# Side-chain changes in a nanobody designed against a bacterial carrier domain

The target was a carrier domain-containing protein from Bacillota, possibly one domain of a larger chain: MLEKLKKIVIKHARKKVTENELTENTDLVKDLCYESINVVQLMADFEANFDFVFEDDEIDFDVICNFGKLSKFVQMKVEANATKQ

The starting binder was a nanobody (VHH) of 118 residues: EVQLQASGGGLVQPGGSLRLSCAASGIISSIRFMSWYRQAPGKQREVVATILNNGRTFYQDSVEGRFTISRDMAKNTVYLQMNSLKPEDTAVYFCNAAPRGRGARQYWGQGTQVTVSS

This is the structural model for those sequences.
Amino acid sequence: MLEKLKKIVIKHARKKVTENELTENTDLVKDLCYESINVVQLMADFEANFDFVFEDDEIDFDVICNFGKLSKFVQMKVEANATKQ
Amino acid sequence: EVQLQASGGGLVQPGGSLRLSCAASGIISSIRFMSWYRQAPGKQREVVATILNNGRTFYQDSVEGRFTISRDMAKNTVYLQMNSLKPEDTAVYFCNAAPRGRGARQYWGQGTQVTVSS
Repeated sequence: MLEKLKKIVIKHARKKVTENELTENTDLVKDLCYESINVVQLMADFEANFDFVFEDDEIDFDVICNFGKLSKFVQMKVEANATKQ
Repeated sequence: EVQLQASGGGLVQPGGSLRLSCAASGIISSIRFMSWYRQAPGKQREVVATILNNGRTFYQDSVEGRFTISRDMAKNTVYLQMNSLKPEDTAVYFCNAAPRGRGARQYWGQGTQVTVSS
């Protein structure tokens, strides 16, 4: 999960970056040059690659633009959907 | 399958305006949002405007305040009103639809050329 998550984040970055450069405190805007519209495209790729969807009220750029918080959010959503089986 | 038909490009002087249209047809109930992208010669394709199903809009910083994305829900058509056009806006513009769901592919229309030149 984390490796796939990192690859998607790098795909949408506006600068070249490696997986090893992504840390719990990486700021997608400051460190990877994301603009808000790039965040929206990132979210679409997450829905395409993971078993969850972003609800409209879950669009929180403070969470999405912090790599550590984003990773925890995605893990929580994937685990929640798996337990609904 | 979603099919996208984009139109409205052309030649315009700096400071002018154009309105692009993108009509979506097919199975569109699962579309999460629609976007306009552009690609200038020798450059990578970049997203410039997005509209979500709930009506929220997002813009690339360089076009915010000049471009307006909108949607006619009855016609399943998305528009891009482009005002105060600059030579750097010259590009082929593509519309895109992003469906919901795992494994869902994004859909692209054919491009329409916008040229801003005196």

Residues are numbered sequentially along each chain, not by an antibody scheme. All structures and binding changes described here were computed, and none was measured.

The site centered on a helical stretch of the target, from Ser36 to Asn49. In the starting model, the binder's Phe58 lay against target Ser36, Ile37 and Val40, and its Phe33 covered target Val40, Gln41 and Ala44. Binder Ser35, Tyr37 and Thr50 all made hydrogen bonds to target Gln41. Farther along, binder Arg32 formed a salt bridge with target Glu47, and the CDR3 loop reached target Ala48, Asp51 and Phe54.

Each mutant was built on the best design so far and compared with it.

## Mutant 1: Ala98→His

Binder Ala98, near the start of CDR3, only grazed target Ala44. The Ala98→His variant was predicted to keep the affinity of the starting design, and the mutation was not adopted.

The histidine ring did pack against target Ala44. Alanine's small side chain leaves room for a neighbor to approach a helix, but filling that room with a partly polar ring apparently gained little.

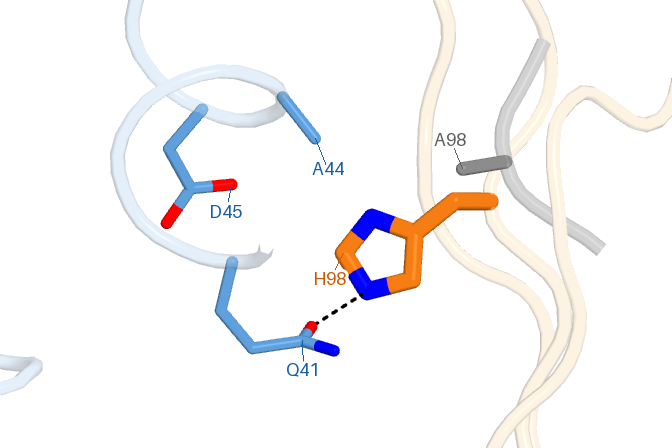
Ala98→His near target Gln41, Ala44 and Asp45, with the old side chain in gray, the new one in orange and target residues in blue. Dashes in these pictures mark polar contacts in a single prediction; the description keeps to bonds found in a majority of the models.

## Mutant 2: Phe58→Tyr

In CDR2, binder Phe58 rested on target Ser36, Ile37 and Val40. The binder carrying Phe58→Tyr matched the starting design in predicted binding and did not replace it.

Tyrosine covered the same residues. The ring common to both side chains probably did the work on this largely nonpolar patch, and the added hydroxyl made no hydrogen bond to the target.

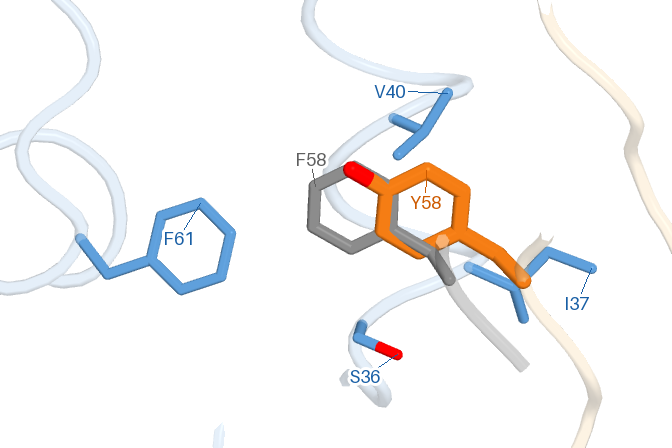
Phe58→Tyr beside target Ser36, Ile37, Val40 and Phe61.

## Mutant 3: Ala98→Leu

This mutation put a larger aliphatic side chain where binder Ala98 had brushed target Ala44. Modeling suggested that, upon Ala98→Leu, the binder retained its affinity, so the starting design stayed in place.

Like histidine, leucine packed on target Ala44 to no clear benefit. Binder Phe33 already covered that residue, which may have left little nonpolar surface to bury.

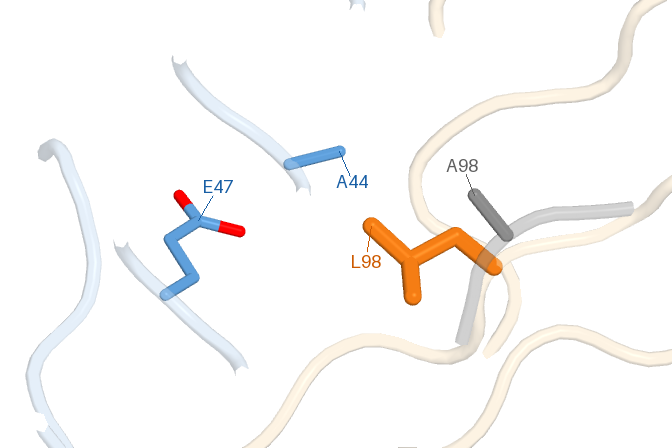
Ala98→Leu near target Ala44 and Glu47.

## Mutant 4: Ala104→Gly

Binder Ala104, in CDR3, had only a glancing contact with target Ala48. With Ala104→Gly, the modeled complex stayed as strong as before, and the mutant was set aside.

Glycine remained just as loosely in touch with target Ala48. The lost methyl group seems to have contributed little.

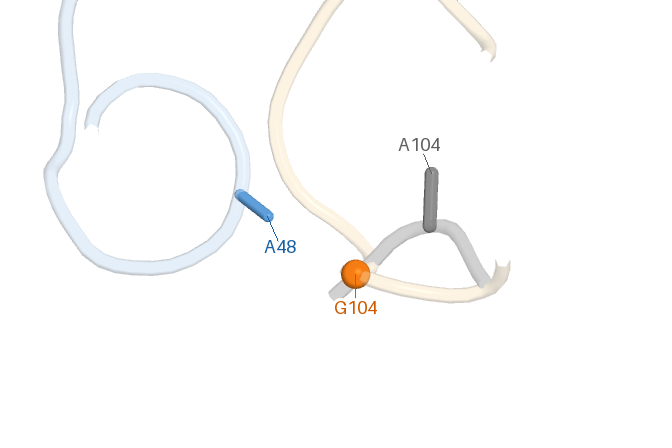
Ala104→Gly next to target Ala48.

## Mutant 5: Phe33→Leu/Phe58→Tyr/Ala104→Gly

Binder Phe33, in CDR1, lay across target Val40, Gln41 and Ala44. Binder Phe58 covered target Ser36, Ile37 and Val40, while binder Ala104 skimmed target Ala48. The combined variant was predicted to gain affinity and became the best design so far, with all three mutations carried forward.

Leu33 touched the old phenylalanine's partners only lightly. Tyr58 kept its packing on target Ile37 and Val40 but not Ser36, and Gly104 still skimmed Ala48. These sparser contacts did not explain the gain. Since the other two mutations had been neutral alone, Phe33→Leu was a plausible contributor, perhaps by easing crowding, but this mutant did not isolate it.

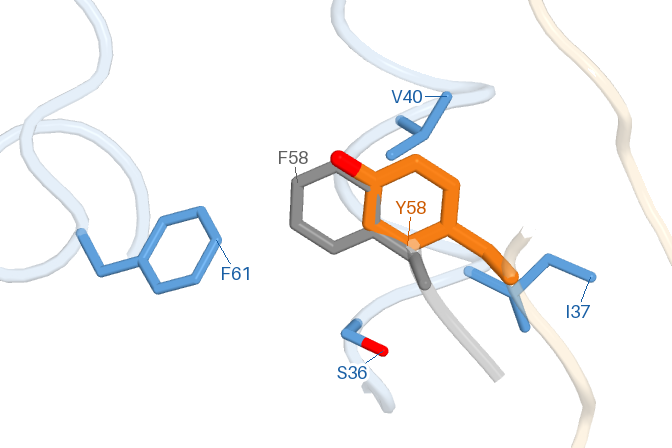
The Phe58→Tyr mutation of this combination, with target Ser36, Ile37, Val40 and Phe61.

## Mutant 6: Arg102→Trp

Binder Arg102, in CDR3, leaned on target Asp51 and made a backbone-to-backbone hydrogen bond with target Glu47. Carrying Arg102→Trp, the binder was computed to bind about as well as the best design so far, and arginine was kept.

The backbone bond survived, and the indole spread over target Asn49, Phe50 and Asp51. Broader packing may simply have offset the loss of a positive charge near an aspartate.

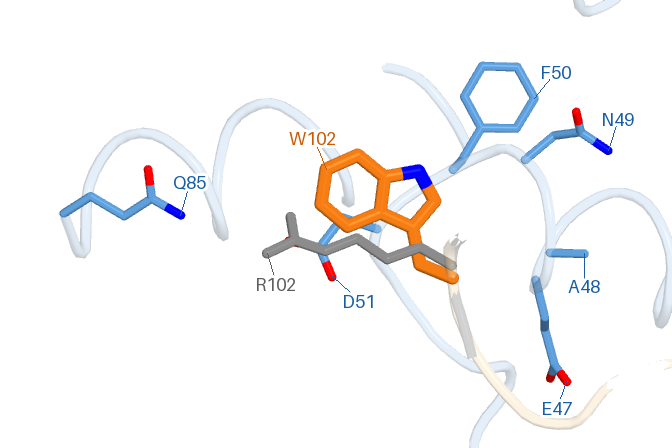
Arg102→Trp among target Glu47, Ala48, Asn49, Phe50 and Asp51.

## Mutant 7: Arg100→Lys

Binder Arg100, also in CDR3, packed against target Val53. Upon Arg100→Lys, modeling indicated much the same affinity, and the mutation was not taken up.

Lysine preserved the charge but made no persistent contact with the target. The packing on target Val53 therefore appeared dispensable.

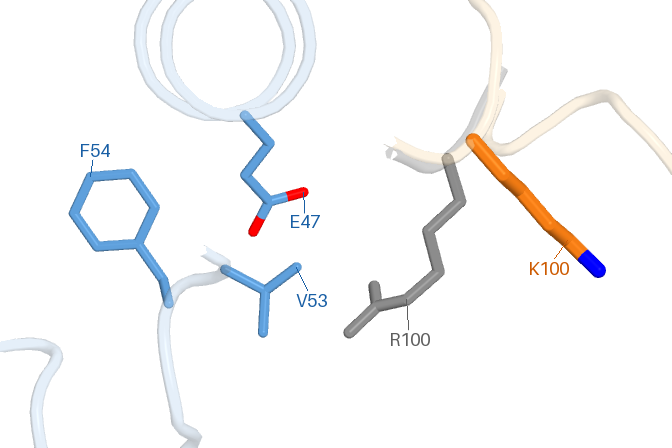
Arg100→Lys near target Glu47, Val53 and Phe54.

## Mutant 8: Gly103→Pro

The backbone of binder Gly103 was hydrogen-bonded to that of target Ala48. After Gly103→Pro, the predicted strength of the complex was about the same, and glycine stayed.

Proline, which has no amide hydrogen and restricts the backbone, lost the bond and had no lasting contact in its place. This part of CDR3 probably supplied little of the binding.

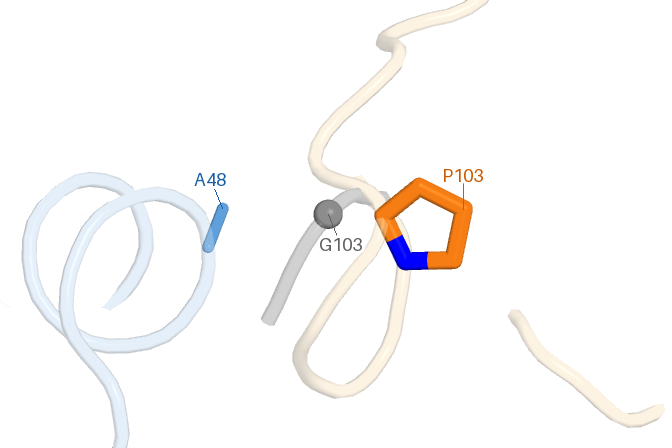
Gly103→Pro beside target Ala48.

## Mutant 9: Ala98→Leu

In the design that now carried Leu33, Tyr58 and Gly104, binder Ala98 had no stable contact with the target. On this background, the Ala98→Leu variant was predicted to gain affinity, and it became the best design so far.

Leu98 packed on target Ala44, and binder Leu33 now settled against that residue too. The same mutation had been neutral in mutant 3. A likely reading is that two leucines could share the surface around the alanine's methyl group, whereas Phe33 had occupied much of it alone. The value of a mutation can depend on the residues around it.

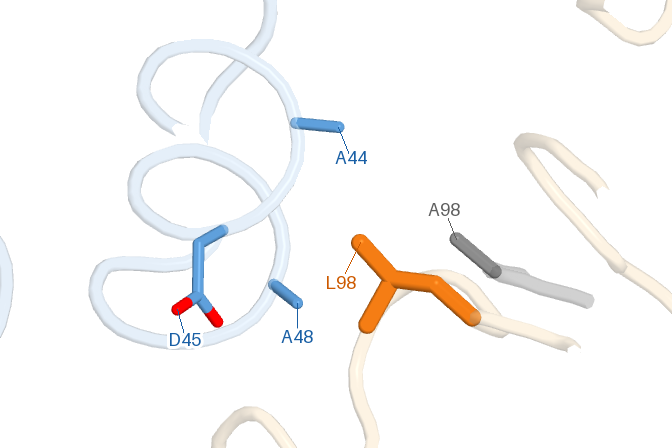
Ala98→Leu with target Ala44, Asp45 and Ala48.

## Mutant 10: Leu33→Val

Binder Leu33 was now packed against target Ala44. The binder with Leu33→Val fell short of the best design so far in predicted binding, so leucine remained.

Valine made only faint contact with target Gln41 and Ala44. It is one carbon shorter and branches next to the backbone, so it probably could not reach the helix well enough.

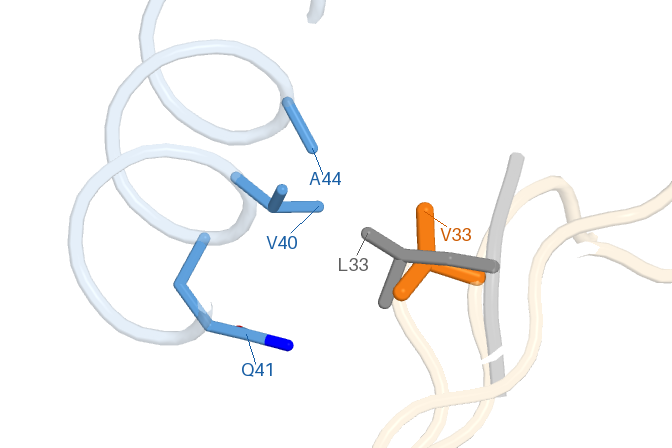
Leu33→Val facing target Val40, Gln41 and Ala44.

## Mutant 11: Pro99→Ile

Binder Pro99, in CDR3, just brushed target Ala48. Modeling suggested that the binder lost affinity upon Pro99→Ile, and the mutant was dropped.

Isoleucine brushed target Ala48 in the same way, so the contacts offered no explanation. Proline's rigid ring may have helped shape the loop and position the adjacent Leu98.

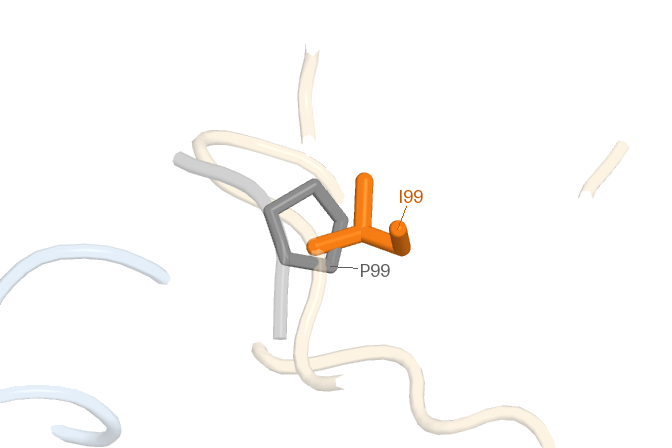
Pro99→Ile, with no target residue close enough to be drawn.

## Mutant 12: Gln106→Trp

Binder Gln106, late in CDR3, made marginal contact with target Lys11 and Asp45. Owing to Gln106→Trp, the modeled complex strengthened, and this mutant became the best design so far.

Tryptophan packed on target Lys11, His12, Gln41 and Asp45 and formed a hydrogen bond to Asp45, so it spanned two helices. An indole suits such a polar patch because its broad face can lie on the carbon portions of side chains while its NH donates to a carboxylate. Binder Leu98 also gained packing on target Ala48. Binder Gly103 lost its backbone bond to Ala48, which mutant 8 had already suggested was expendable.

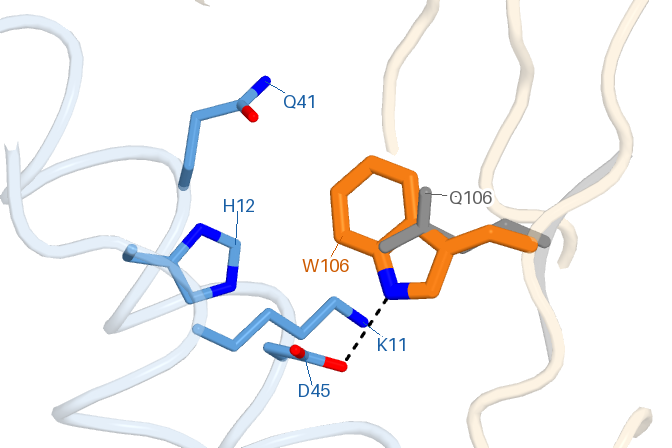
Gln106→Trp with target Lys11, His12, Gln41 and Asp45.

## Mutant 13: Leu33→Phe

This mutation restored the starting residue where binder Leu33 sat on target Ala44. The Leu33→Phe variant was predicted to lose a great deal of affinity and was discarded.

The ring itself packed on target Val40, Ala44 and Glu47, but other contacts changed. Binder Trp106 came away from target His12 and Gln41 and picked up Ala44, and binder Leu52 lost its packing on target Val40. Phenylalanine was probably too bulky for the fit its neighbors required. With valine apparently too short, position 33 seemed to have a narrow size preference.

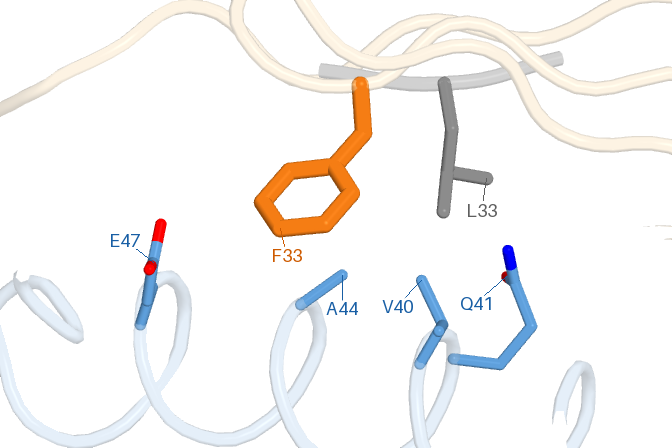
Leu33→Phe against target Val40, Gln41, Ala44 and Glu47.

## Mutant 14: Leu98→Thr/Gly103→Asp/Gly104→Asn

Binder Leu98 covered target Ala44 and Ala48. Both binder glycines lightly touched target Ala48 and Asn49, with Gly104 also near Asp45. The binder carrying these mutations performed far below the best design so far in predicted binding, and none was kept.

Neither Thr98 nor Asp103 held a steady contact, and binder Leu52 came off target Val40. Asn104 packed on target Ala48 and hydrogen-bonded to Asn49, and binder Arg102 gained a salt bridge to target Asp51, but these did not compensate. Uncovering the alanines was a plausible cause, as was adding negative charge near an acidic surface. The separate effects could not be distinguished.

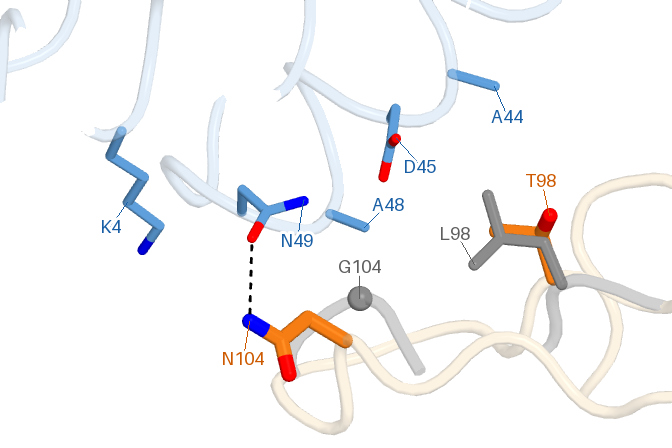
Gly104→Asn and Leu98→Thr with target Ala44, Asp45, Ala48 and Asn49.

## Mutant 15: Arg32→Lys/Leu33→Ile/Gly104→His

Binder Arg32, in CDR1, packed on target Glu47 and Ala48 and formed a salt bridge with Glu47. Binder Leu33 rested on target Ala44, and binder Gly104 grazed target Asp45, Ala48 and Asn49. Modeling pointed to a large loss of affinity upon these mutations, and all were rejected.

Lys32 kept the salt bridge but shifted its packing to target Ala44, where Ile33 also packed. His104 only grazed target Ala48, and binder Arg102 gained contact with target Asp51. As in mutant 13, binder Trp106 lost target His12 and Gln41. That displacement may explain the result, although it could not be assigned to any one mutation.

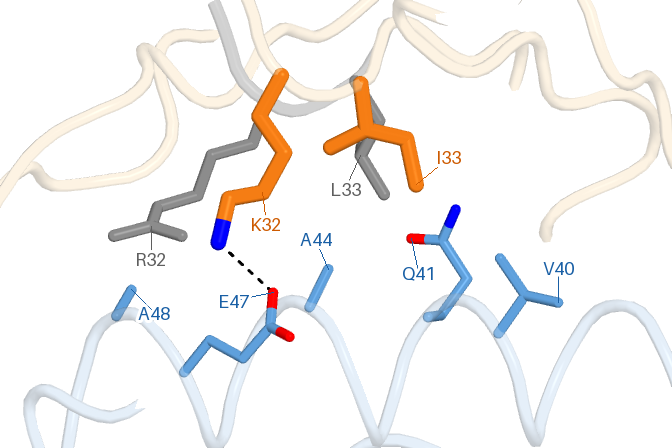
Arg32→Lys and Leu33→Ile with target Val40, Gln41, Ala44, Glu47 and Ala48.

## Mutant 16: Tyr59→Ile

Binder Tyr59, in CDR2, lay at the fringe of target Ile37. With Tyr59→Ile, the complex was computed to hold about as well as before, and tyrosine was retained.

Isoleucine was equally marginal there, while binder Tyr58 regained packing on target Ser36. Position 59 seemed too peripheral for its ring to matter.

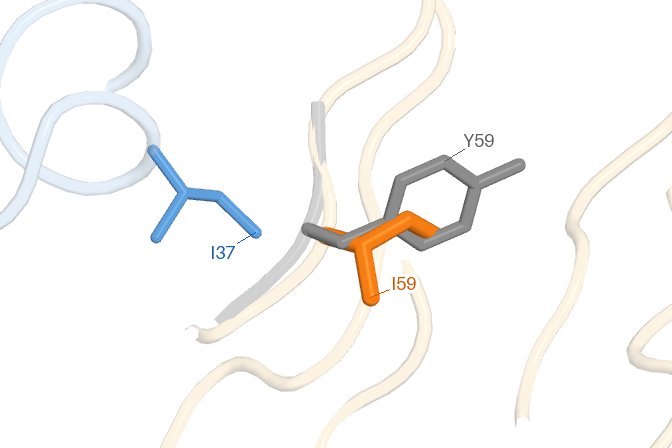
Tyr59→Ile near target Ile37.

## Mutant 17: Tyr58→Gly/Tyr59→Phe/Gly103→Asp

Binder Tyr58 packed on target Ile37 and Val40, and binder Tyr59 skimmed Ile37. Binder Gly103 lightly touched target Ala48 and Asn49. This variant was expected from its model to lose affinity, and it was not carried forward.

Gly58 barely reached target Ile37 and left Val40 altogether. Phe59 and Asp103 kept the light contacts of their predecessors, and binder Arg102 gained packing on target Asp51. Removing the ring at position 58 was the likeliest cause, but Asp103 had now appeared in two weaker combinations and might have contributed.

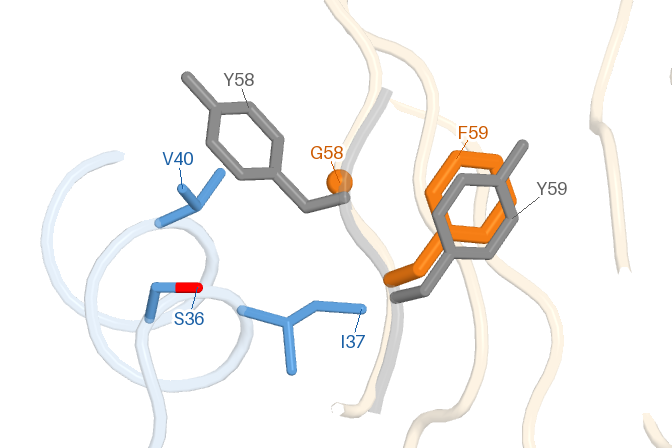
Tyr58→Gly and Tyr59→Phe with target Ser36, Ile37 and Val40.

## Mutant 18: Trp106→Tyr

Binder Trp106 lay against target Lys11, His12, Gln41 and Asp45, with a hydrogen bond to Asp45. Carrying Trp106→Tyr, the binder was predicted to bind much more weakly than the best design so far, so tryptophan stayed.

Tyrosine only brushed target Gln41 and Asp45 and lost the hydrogen bond, and binder Leu98 no longer packed on target Ala48. Like glutamine, tyrosine can donate a hydrogen bond, yet neither engaged this patch firmly. The breadth of the indole and the placement of its NH probably both mattered.

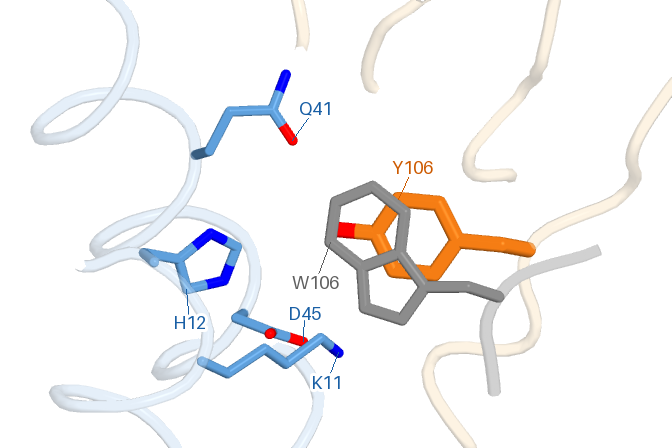
Trp106→Tyr with target Lys11, His12, Gln41 and Asp45.

## The final design

The best design overall was mutant 12, which carried Phe33→Leu/Phe58→Tyr/Ala98→Leu/Ala104→Gly/Gln106→Trp: EVQLQASGGGLVQPGGSLRLSCAASGIISSIRLMSWYRQAPGKQREVVATILNNGRTYYQDSVEGRFTISRDMAKNTVYLQMNSLKPEDTAVYFCNALPRGRGGRWYWGQGTQVTVSS

Its predicted binding was far better than that of the starting design, although the modeled interface was only moderately confident.

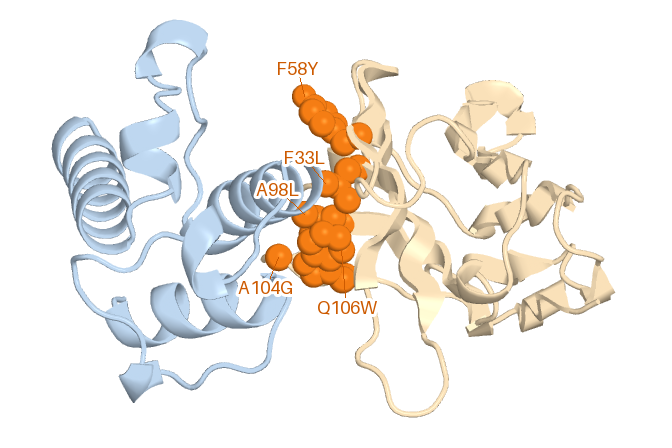
The whole final complex, with the target in pale blue, the binder in pale orange and the side chains that differ from the start as orange spheres.

## What the predictions favor at this site

The predictions favored close, uncrowded nonpolar packing on target Ala44 and Ala48, supplied by leucines at binder positions 33 and 98. They also favored tryptophan at binder position 106, lying across target Lys11, His12 and Gln41 and hydrogen-bonding to Asp45. Target Ile37 and Val40 appeared to suit an aromatic ring at binder position 58, either phenylalanine or tyrosine, supported by binder Val47, Thr50 and Leu52.

Binder Ser35, Tyr37 and Thr50 still made hydrogen bonds to target Gln41 in the final model, and binder Arg32 still paired with target Glu47. None was mutated alone, so their importance remained an inference. Binder positions 59, 100, 102, 103 and 104 tolerated the single mutations tried, without a predicted gain.

The predictions argued against valine or phenylalanine at binder position 33, isoleucine in place of Pro99, and tyrosine in place of Trp106. Less directly, they disfavored removing the ring at position 58 or combining a small polar residue at 98 with aspartate at 103 and asparagine at 104. Above all, they favored side chains that left Leu33, Leu98 and Trp106 seated together on the target.